# Substitutions in a minibinder against Mini-ribonuclease 3

The target, bacterial Mini-ribonuclease 3: MLFGKSFNKALSEQERLKQVKEIPLRSLAHLGDAVFELFERERELLASVTVKNMHDQVVSRVNSKEQARLIALLKPNLTEDELDIVRRARNLKPAGFRRNVEQTTLRQATAFEALIGYRFLTDEDRLKELLDLTDLA

The starting binder, 69 residues long: SKKYYKAVLEDIKFEIDIAQDMLEDAEKEAKNNKNASKEEKEFLKRDIEEIKKMIEKAEKEKEYYESLL

Computed backbone of the complex, before any changes:
């Protein structure tokens, strides 16, 4: 974990997992949003000639429709713990008055981000595997 | 233009597919939720009903755009 030294230094892996599972899912998703954007920016750094091209490519990958597609793609490869995070994030009470079908896209995107945040805190090697799978599309 | 209507139609189809996948998962959870609290069971029941309503509305919008092609 890059910046969270105080979070997990004194804990066993099992104790850290238990503690991370107590974090609010919206907070995990908020973290995962930043982590996935960082990953996509890193990957586009060498591929893009200009900052605008890099920005446009990253935006095409970090939007809610793409994240909803990505979590569906990942689902067959998820562990029981990962499926639990995704299911709990899907079941968060919806905010606002969105009562159209796009609500489910936003909820699935939140679930994707929660999964990314969860693995960033618990298992960086597993996070890398999941991120590599998102590249296959 | 028909190109625009086709693009909107594809977006509606995508949104329906995502909603149907969520509905399937929610229905599986409802079937297998023997350790869920009463509150969790009630939320899931209401969520399933709302997802079905959203899909029904989107199916009508899909039909509308199909009629424009």

The site combined a group of basic target residues (K65, K75, R87, R90, K93, R99 and R107) with a less charged surface around V101, T104 and T105. The binder's first helix laid I18, A19 and M22 against target T104, while its second set M54 and A58 against target V101. Acidic binder side chains formed salt bridges around this core.

All structures and outcomes here were predicted by computer, without experimental checks. Each trial altered the working design, meaning the best sequence so far, and substitutions were carried forward only when they improved on it.

## Trial 1: M54I

The M54I variant was predicted to be a far worse binder than the starting design. Binder M54 had rested against target R99, N100, V101 and Q103, but with isoleucine the binder could not be placed reliably. A shorter, β-branched side chain may be unable to follow this loop as flexible methionine did.

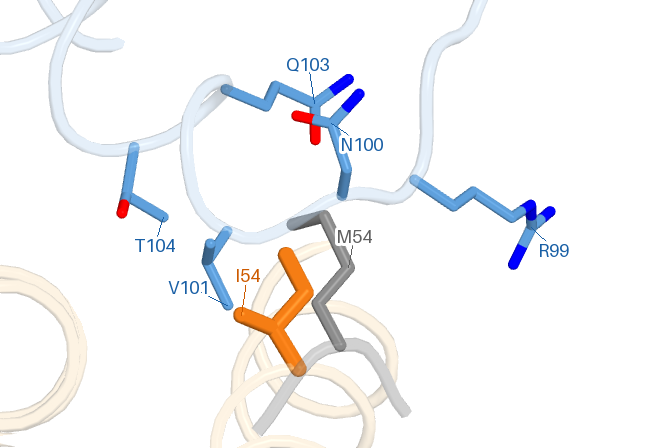
M54I beside target R99, N100, V101 and Q103, with the old side chain gray, the new one orange and target residues blue. Throughout, dashed lines are the polar contacts of just the one model drawn; the text counts only contacts that most of the models share.

## Trial 2: M54F

M54F seemed to diminish predicted affinity greatly, and again no dependable binding position emerged. Phenylalanine and isoleucine are both hydrophobic, so the two results suggested that methionine's shape and flexibility mattered beyond its nonpolar character.

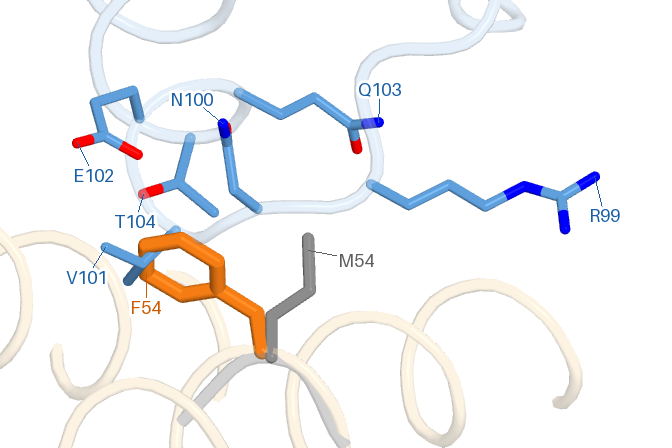
M54F laid onto the earlier design's pose, beside target residues R99 to T104.

## Trial 3: F14H/I18M/F43I

The binder was altered by F14H/I18M/F43I, and its modelled grip loosened sharply. Binder F14 had covered target K65, I18 had met target A68, T104, T105 and Q108, and F43 had lain against target N91 and K93. The variant's placement was too uncertain to show which change did the damage.

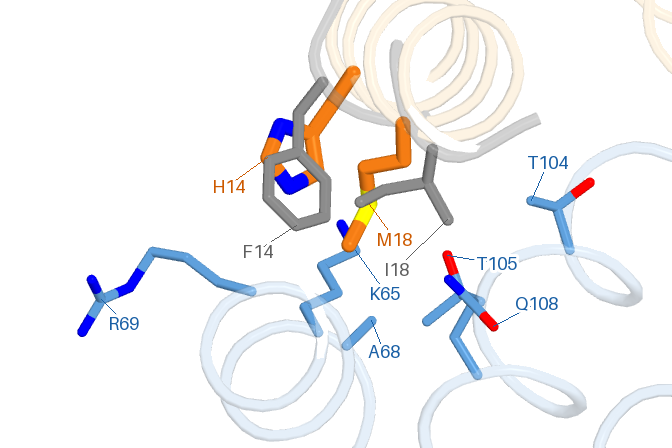
I18M and F14H near target K65, A68, T104, T105 and Q108.

## Trial 4: K28E

With K28E, the predicted interface was likely better than that of the starting design. Neither residue at this first-helix position held a steady contact with the target, although binder E50 gained a salt bridge to target K93. Replacing a positive charge with a negative one may have suited the basic site from a distance. This variant became the working design.

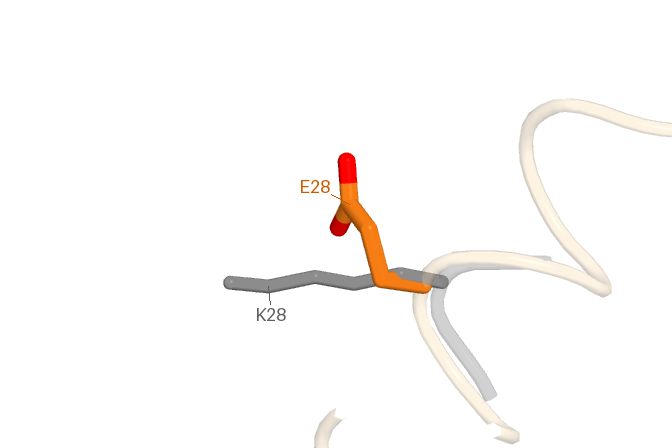
K28E, with no target residue close enough to be drawn.

## Trial 5: A26F

For the A26F variant, predicted affinity fell far below that of the working design. Binder A26 had only grazed target R90, whereas the ring reached from the first helix to target R90, N91 and R107. Binder D25 gained a salt bridge to target R90, but binder F43 lost its contact with target N91. The ring may have displaced useful packing in this setting.

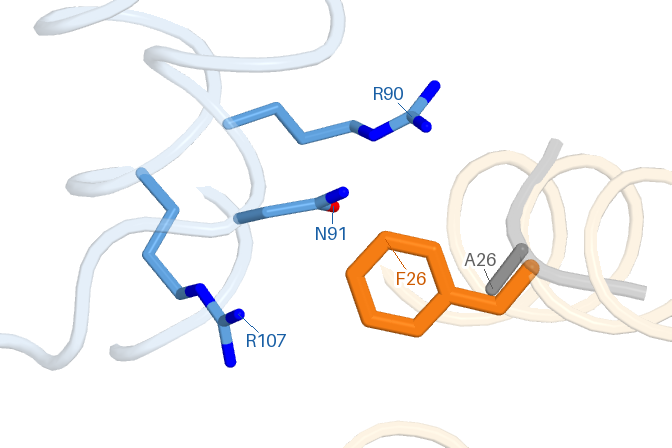
A26F beside target R90, N91 and R107.

## Trial 6: E15H/A26F/D47E

The E15H/A26F/D47E variant's modelled engagement with the target likely intensified greatly. Binder E15 had sat near target E102, a like charge. Histidine removed that pairing, kept the hydrogen bond to target T105, and packed against target K65, V101, E102 and T105. On the second helix, binder D47 had formed a salt bridge with target R107, and the longer glutamate reached K93 as well.

Binder F26 now leaned only on target R90, while packing was lost between binder E29 and target R87 and between binder F43 and target K93. Since A26F alone had been harmful, its companions probably offset or accommodated it, though their shares could not be separated. All three joined K28E in the working design.

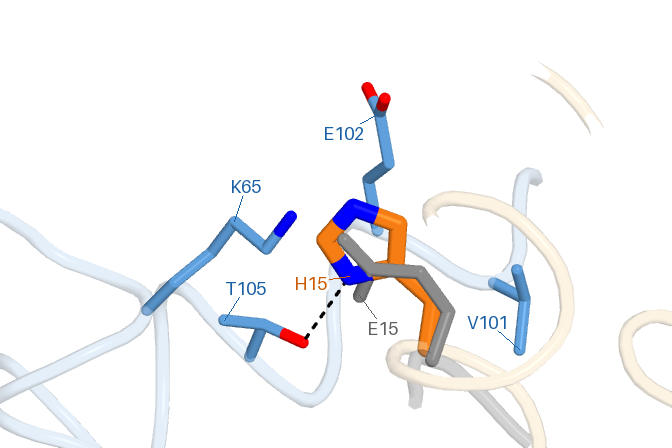
E15H beside target K65, V101, E102 and T105.

## Trial 7: F14Y/I16F/D25N

The F14Y/I16F/D25N variant looked, in prediction, like a much weaker binder than the working design. Binder Y14 stayed on target K65 and added a hydrogen bond to its backbone, while F16, like I16, only brushed target V101. D25N removed a salt bridge to target K75, a plausible but unisolated cause of the decline.

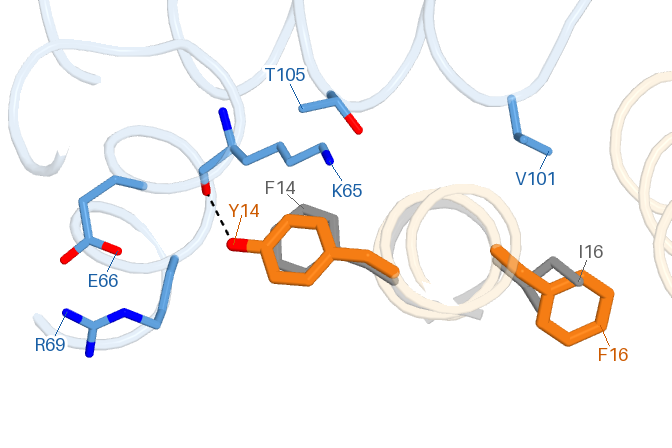
F14Y and I16F near target K65, E66, R69, V101 and T105.

## Trial 8: F14I/H15F/M54I

F14I/H15F/M54I seemed to cut computed affinity severely, leaving no trustworthy arrangement of the complex. Phenylalanine could not supply the side-chain hydrogen bond from binder position 15 to target T105. However, M54I had already been damaging alone and might have sufficed to explain the result.

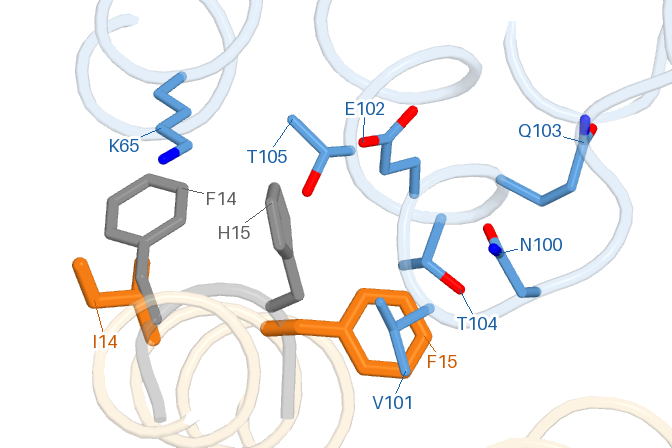
H15F and F14I near target K65 and residues N100 to T105.

## Trial 9: D11N/I16L/A58I

The binder received D11N/I16L/A58I, and its predicted hold weakened. D11N reduced a salt bridge with target K65 to a hydrogen bond, and binder L16 made no lasting contact. The bulkier I58 still met target V101, but neighbouring binder M54 left target R99 and V101 and gained T104. Either the lost charge or crowding on the second helix could have contributed.

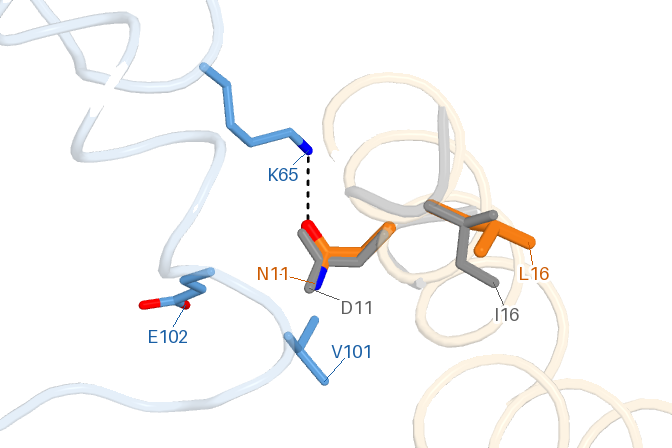
D11N and I16L near target K65, V101 and E102.

## Trial 10: E29Q

With E29Q, the computed interface was likely worse than that of the working design. Binder E29 had formed salt bridges with target R87 and R90; glutamine rested against the former and hydrogen-bonded to the latter. Binder D25 picked up bridges to both arginines, apparently without making up the loss. Because glutamine is about the size of glutamate, the comparison pointed to charge.

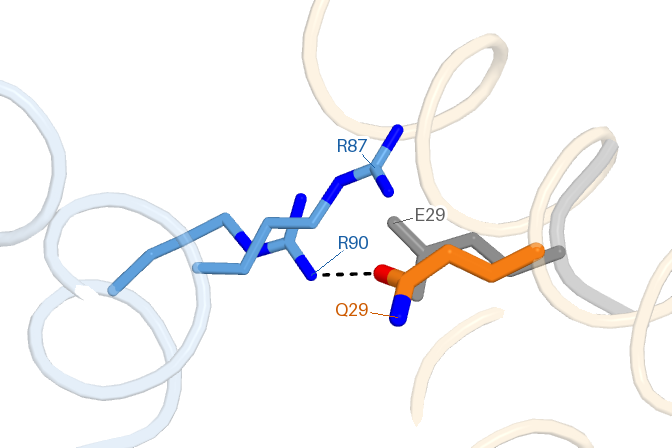
E29Q beside target R87 and R90.

## Trial 11: I16V/M22A/E29S

For I16V/M22A/E29S, expected affinity dropped steeply. Binder M22 had filled the space among target R90, T104, R107 and Q108, whereas alanine scarcely reached T104 and Q108. Binder S29 offered a hydrogen bond to target R87 in place of salt bridges, and V16 remained marginal. Lost packing and lost charge probably both counted.

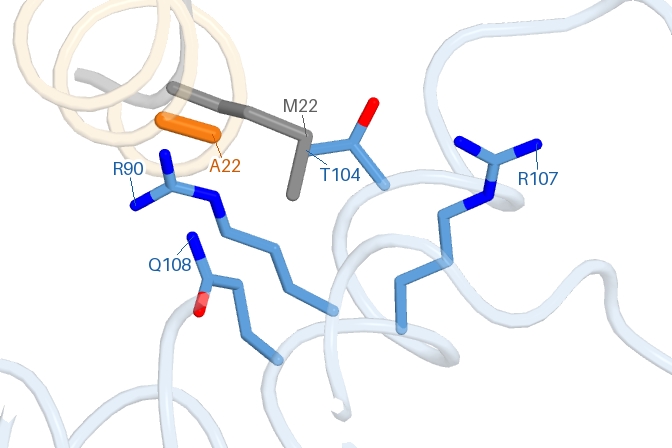
M22A among target R90, T104, R107 and Q108.

## Trial 12: A19P

The A19P variant's predicted engagement likely faded a great deal. Proline touched target V101 and T104, but the backbone hydrogen bond from binder A19 to T104 vanished, and binder H15 lost its hold on target T105. Proline has no amide hydrogen and tends to bend helices, which could explain damage extending a turn away.

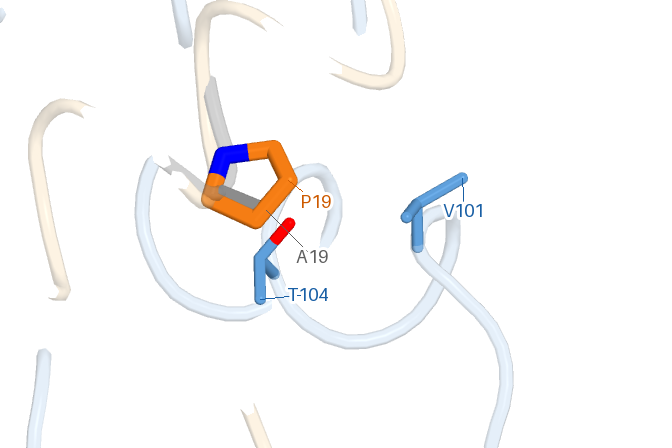
A19P beside target V101 and T104.

## Trial 13: E47P

The E47P variant was modelled as a far poorer binder than the working design. The salt bridges to target K93 and R107 disappeared, and binder F26 replaced F43 against target N91. Besides removing a well-placed charge, proline may have distorted the second helix.

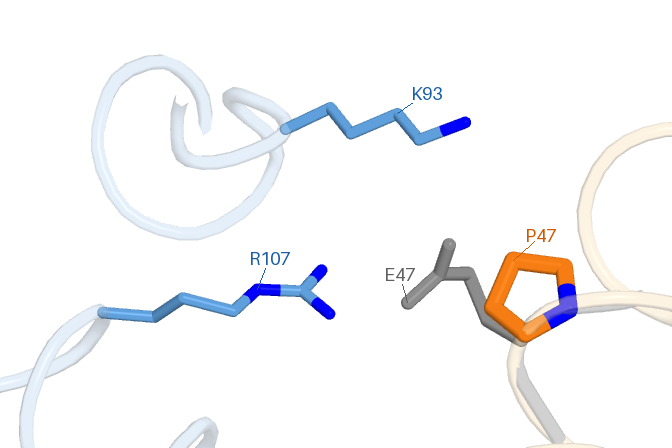
E47P near target K93 and R107.

## Trial 14: H15T/I16Q/F43T

H15T/I16Q/F43T appeared to lower predicted affinity drastically. Binder T15 kept contact with target V101 and E102 but lost K65 and T105. Binder T43 no longer reached target N91, and Q16 only skimmed target V101. The threonines were perhaps too short to stand in for the rings.

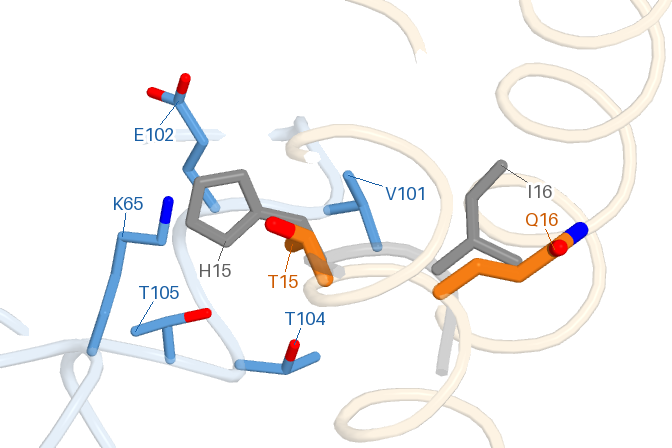
H15T and I16Q near target K65, V101, E102 and T105.

## Trial 15: Y4E/H15N/M22Q

After Y4E/H15N/M22Q, the binder's computed grip was far looser. Binder position 4 had no stable target contact before or after. Binder N15 preserved the hydrogen bond to target T105 but lost packing against it and K65. Binder Q22 stayed on target R90 and T104, lost R107 and hydrogen-bonded to Q108. Polar contacts apparently did not compensate for reduced packing.

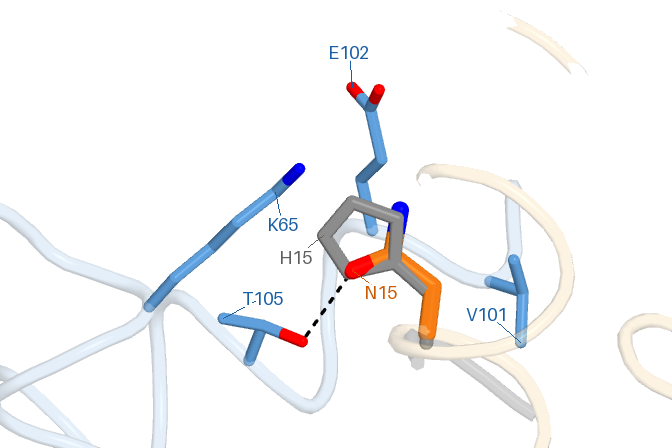
H15N beside target K65, V101, E102 and T105.

## Trial 16: E29R/E47Q/E50Q

With E29R/E47Q/E50Q, the predicted interface was likely far worse than that of the working design. These binder glutamates had paired with target R87, R90, K93, R99 and R107. Reversing one charge and neutralizing the others left no convincing bound position, consistent with a need for acidic partners along this surface.

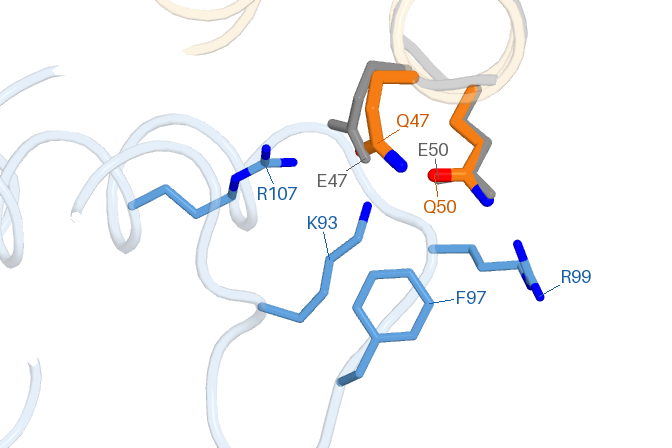
E50Q and E47Q laid onto the earlier design's pose, near target K93, F97, R99 and R107.

## Trial 17: F14E/I16W/F43H

The F14E/I16W/F43H variant's modelled engagement likely weakened greatly. The binder shifted, and none of the new side chains kept in touch with the target. Binder D11 and H15 both lost target K65, although H15 gained contact with target T104. Removing the phenylalanines may have cost the binder support at both ends of the site.

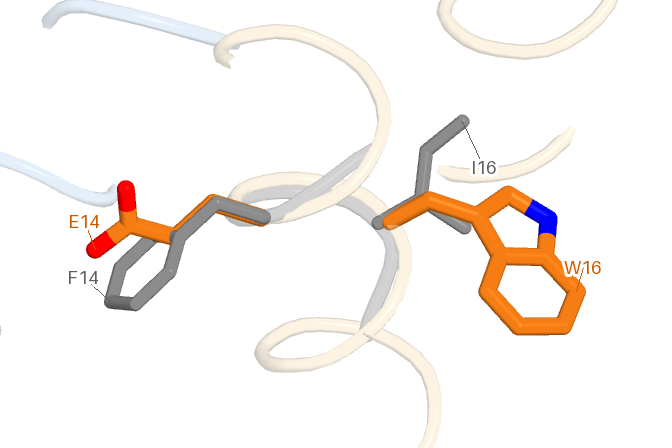
F14E and I16W, with the old binder laid onto the new pose and no target residue close enough to be drawn.

## The resulting design

The best design overall came from trial 6 and carried E15H/A26F/K28E/D47E. It was predicted to bind far better than the start, with a confidently modelled interface.

Its sequence: SKKYYKAVLEDIKFHIDIAQDMLEDFEEEAKNNKNASKEEKEFLKREIEEIKKMIEKAEKEKEYYESLL

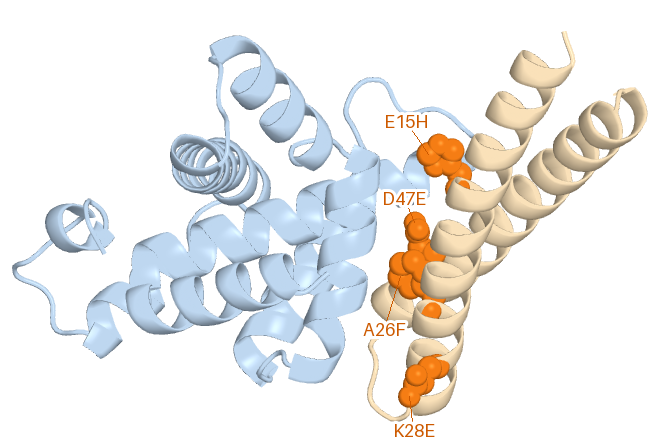
The final complex, with the target pale blue, the binder pale orange and side chains that differ from the start as orange spheres.

## What this target wants from a binder

The predictions favored a closely packed core against target V101 to Q108. On the first helix, that meant histidine at 15 for packing and hydrogen bonding, isoleucine at 18, alanine with an intact backbone hydrogen bond at 19, and a long nonpolar methionine at 22. On the second, it meant flexible methionine at 54 beside a small residue at 58. Binder F14 and F43 flanked this core. Among these positions, only 19 and 54 were tested alone, so the other preferences were less certain.

Around the core, the predictions favored acidic binder residues: D11 facing target K65, D25 facing K75, E29 facing R87 and R90, E47 facing K93 and R107, and E50 facing K93 and R99. Glutamate also helped at 28, without direct contact. They disfavored removing the interface's negative charges, placing proline at 19 or 47, and putting isoleucine or phenylalanine at 54. Phenylalanine at 26 was harmful alone and was accepted only alongside H15 and E47.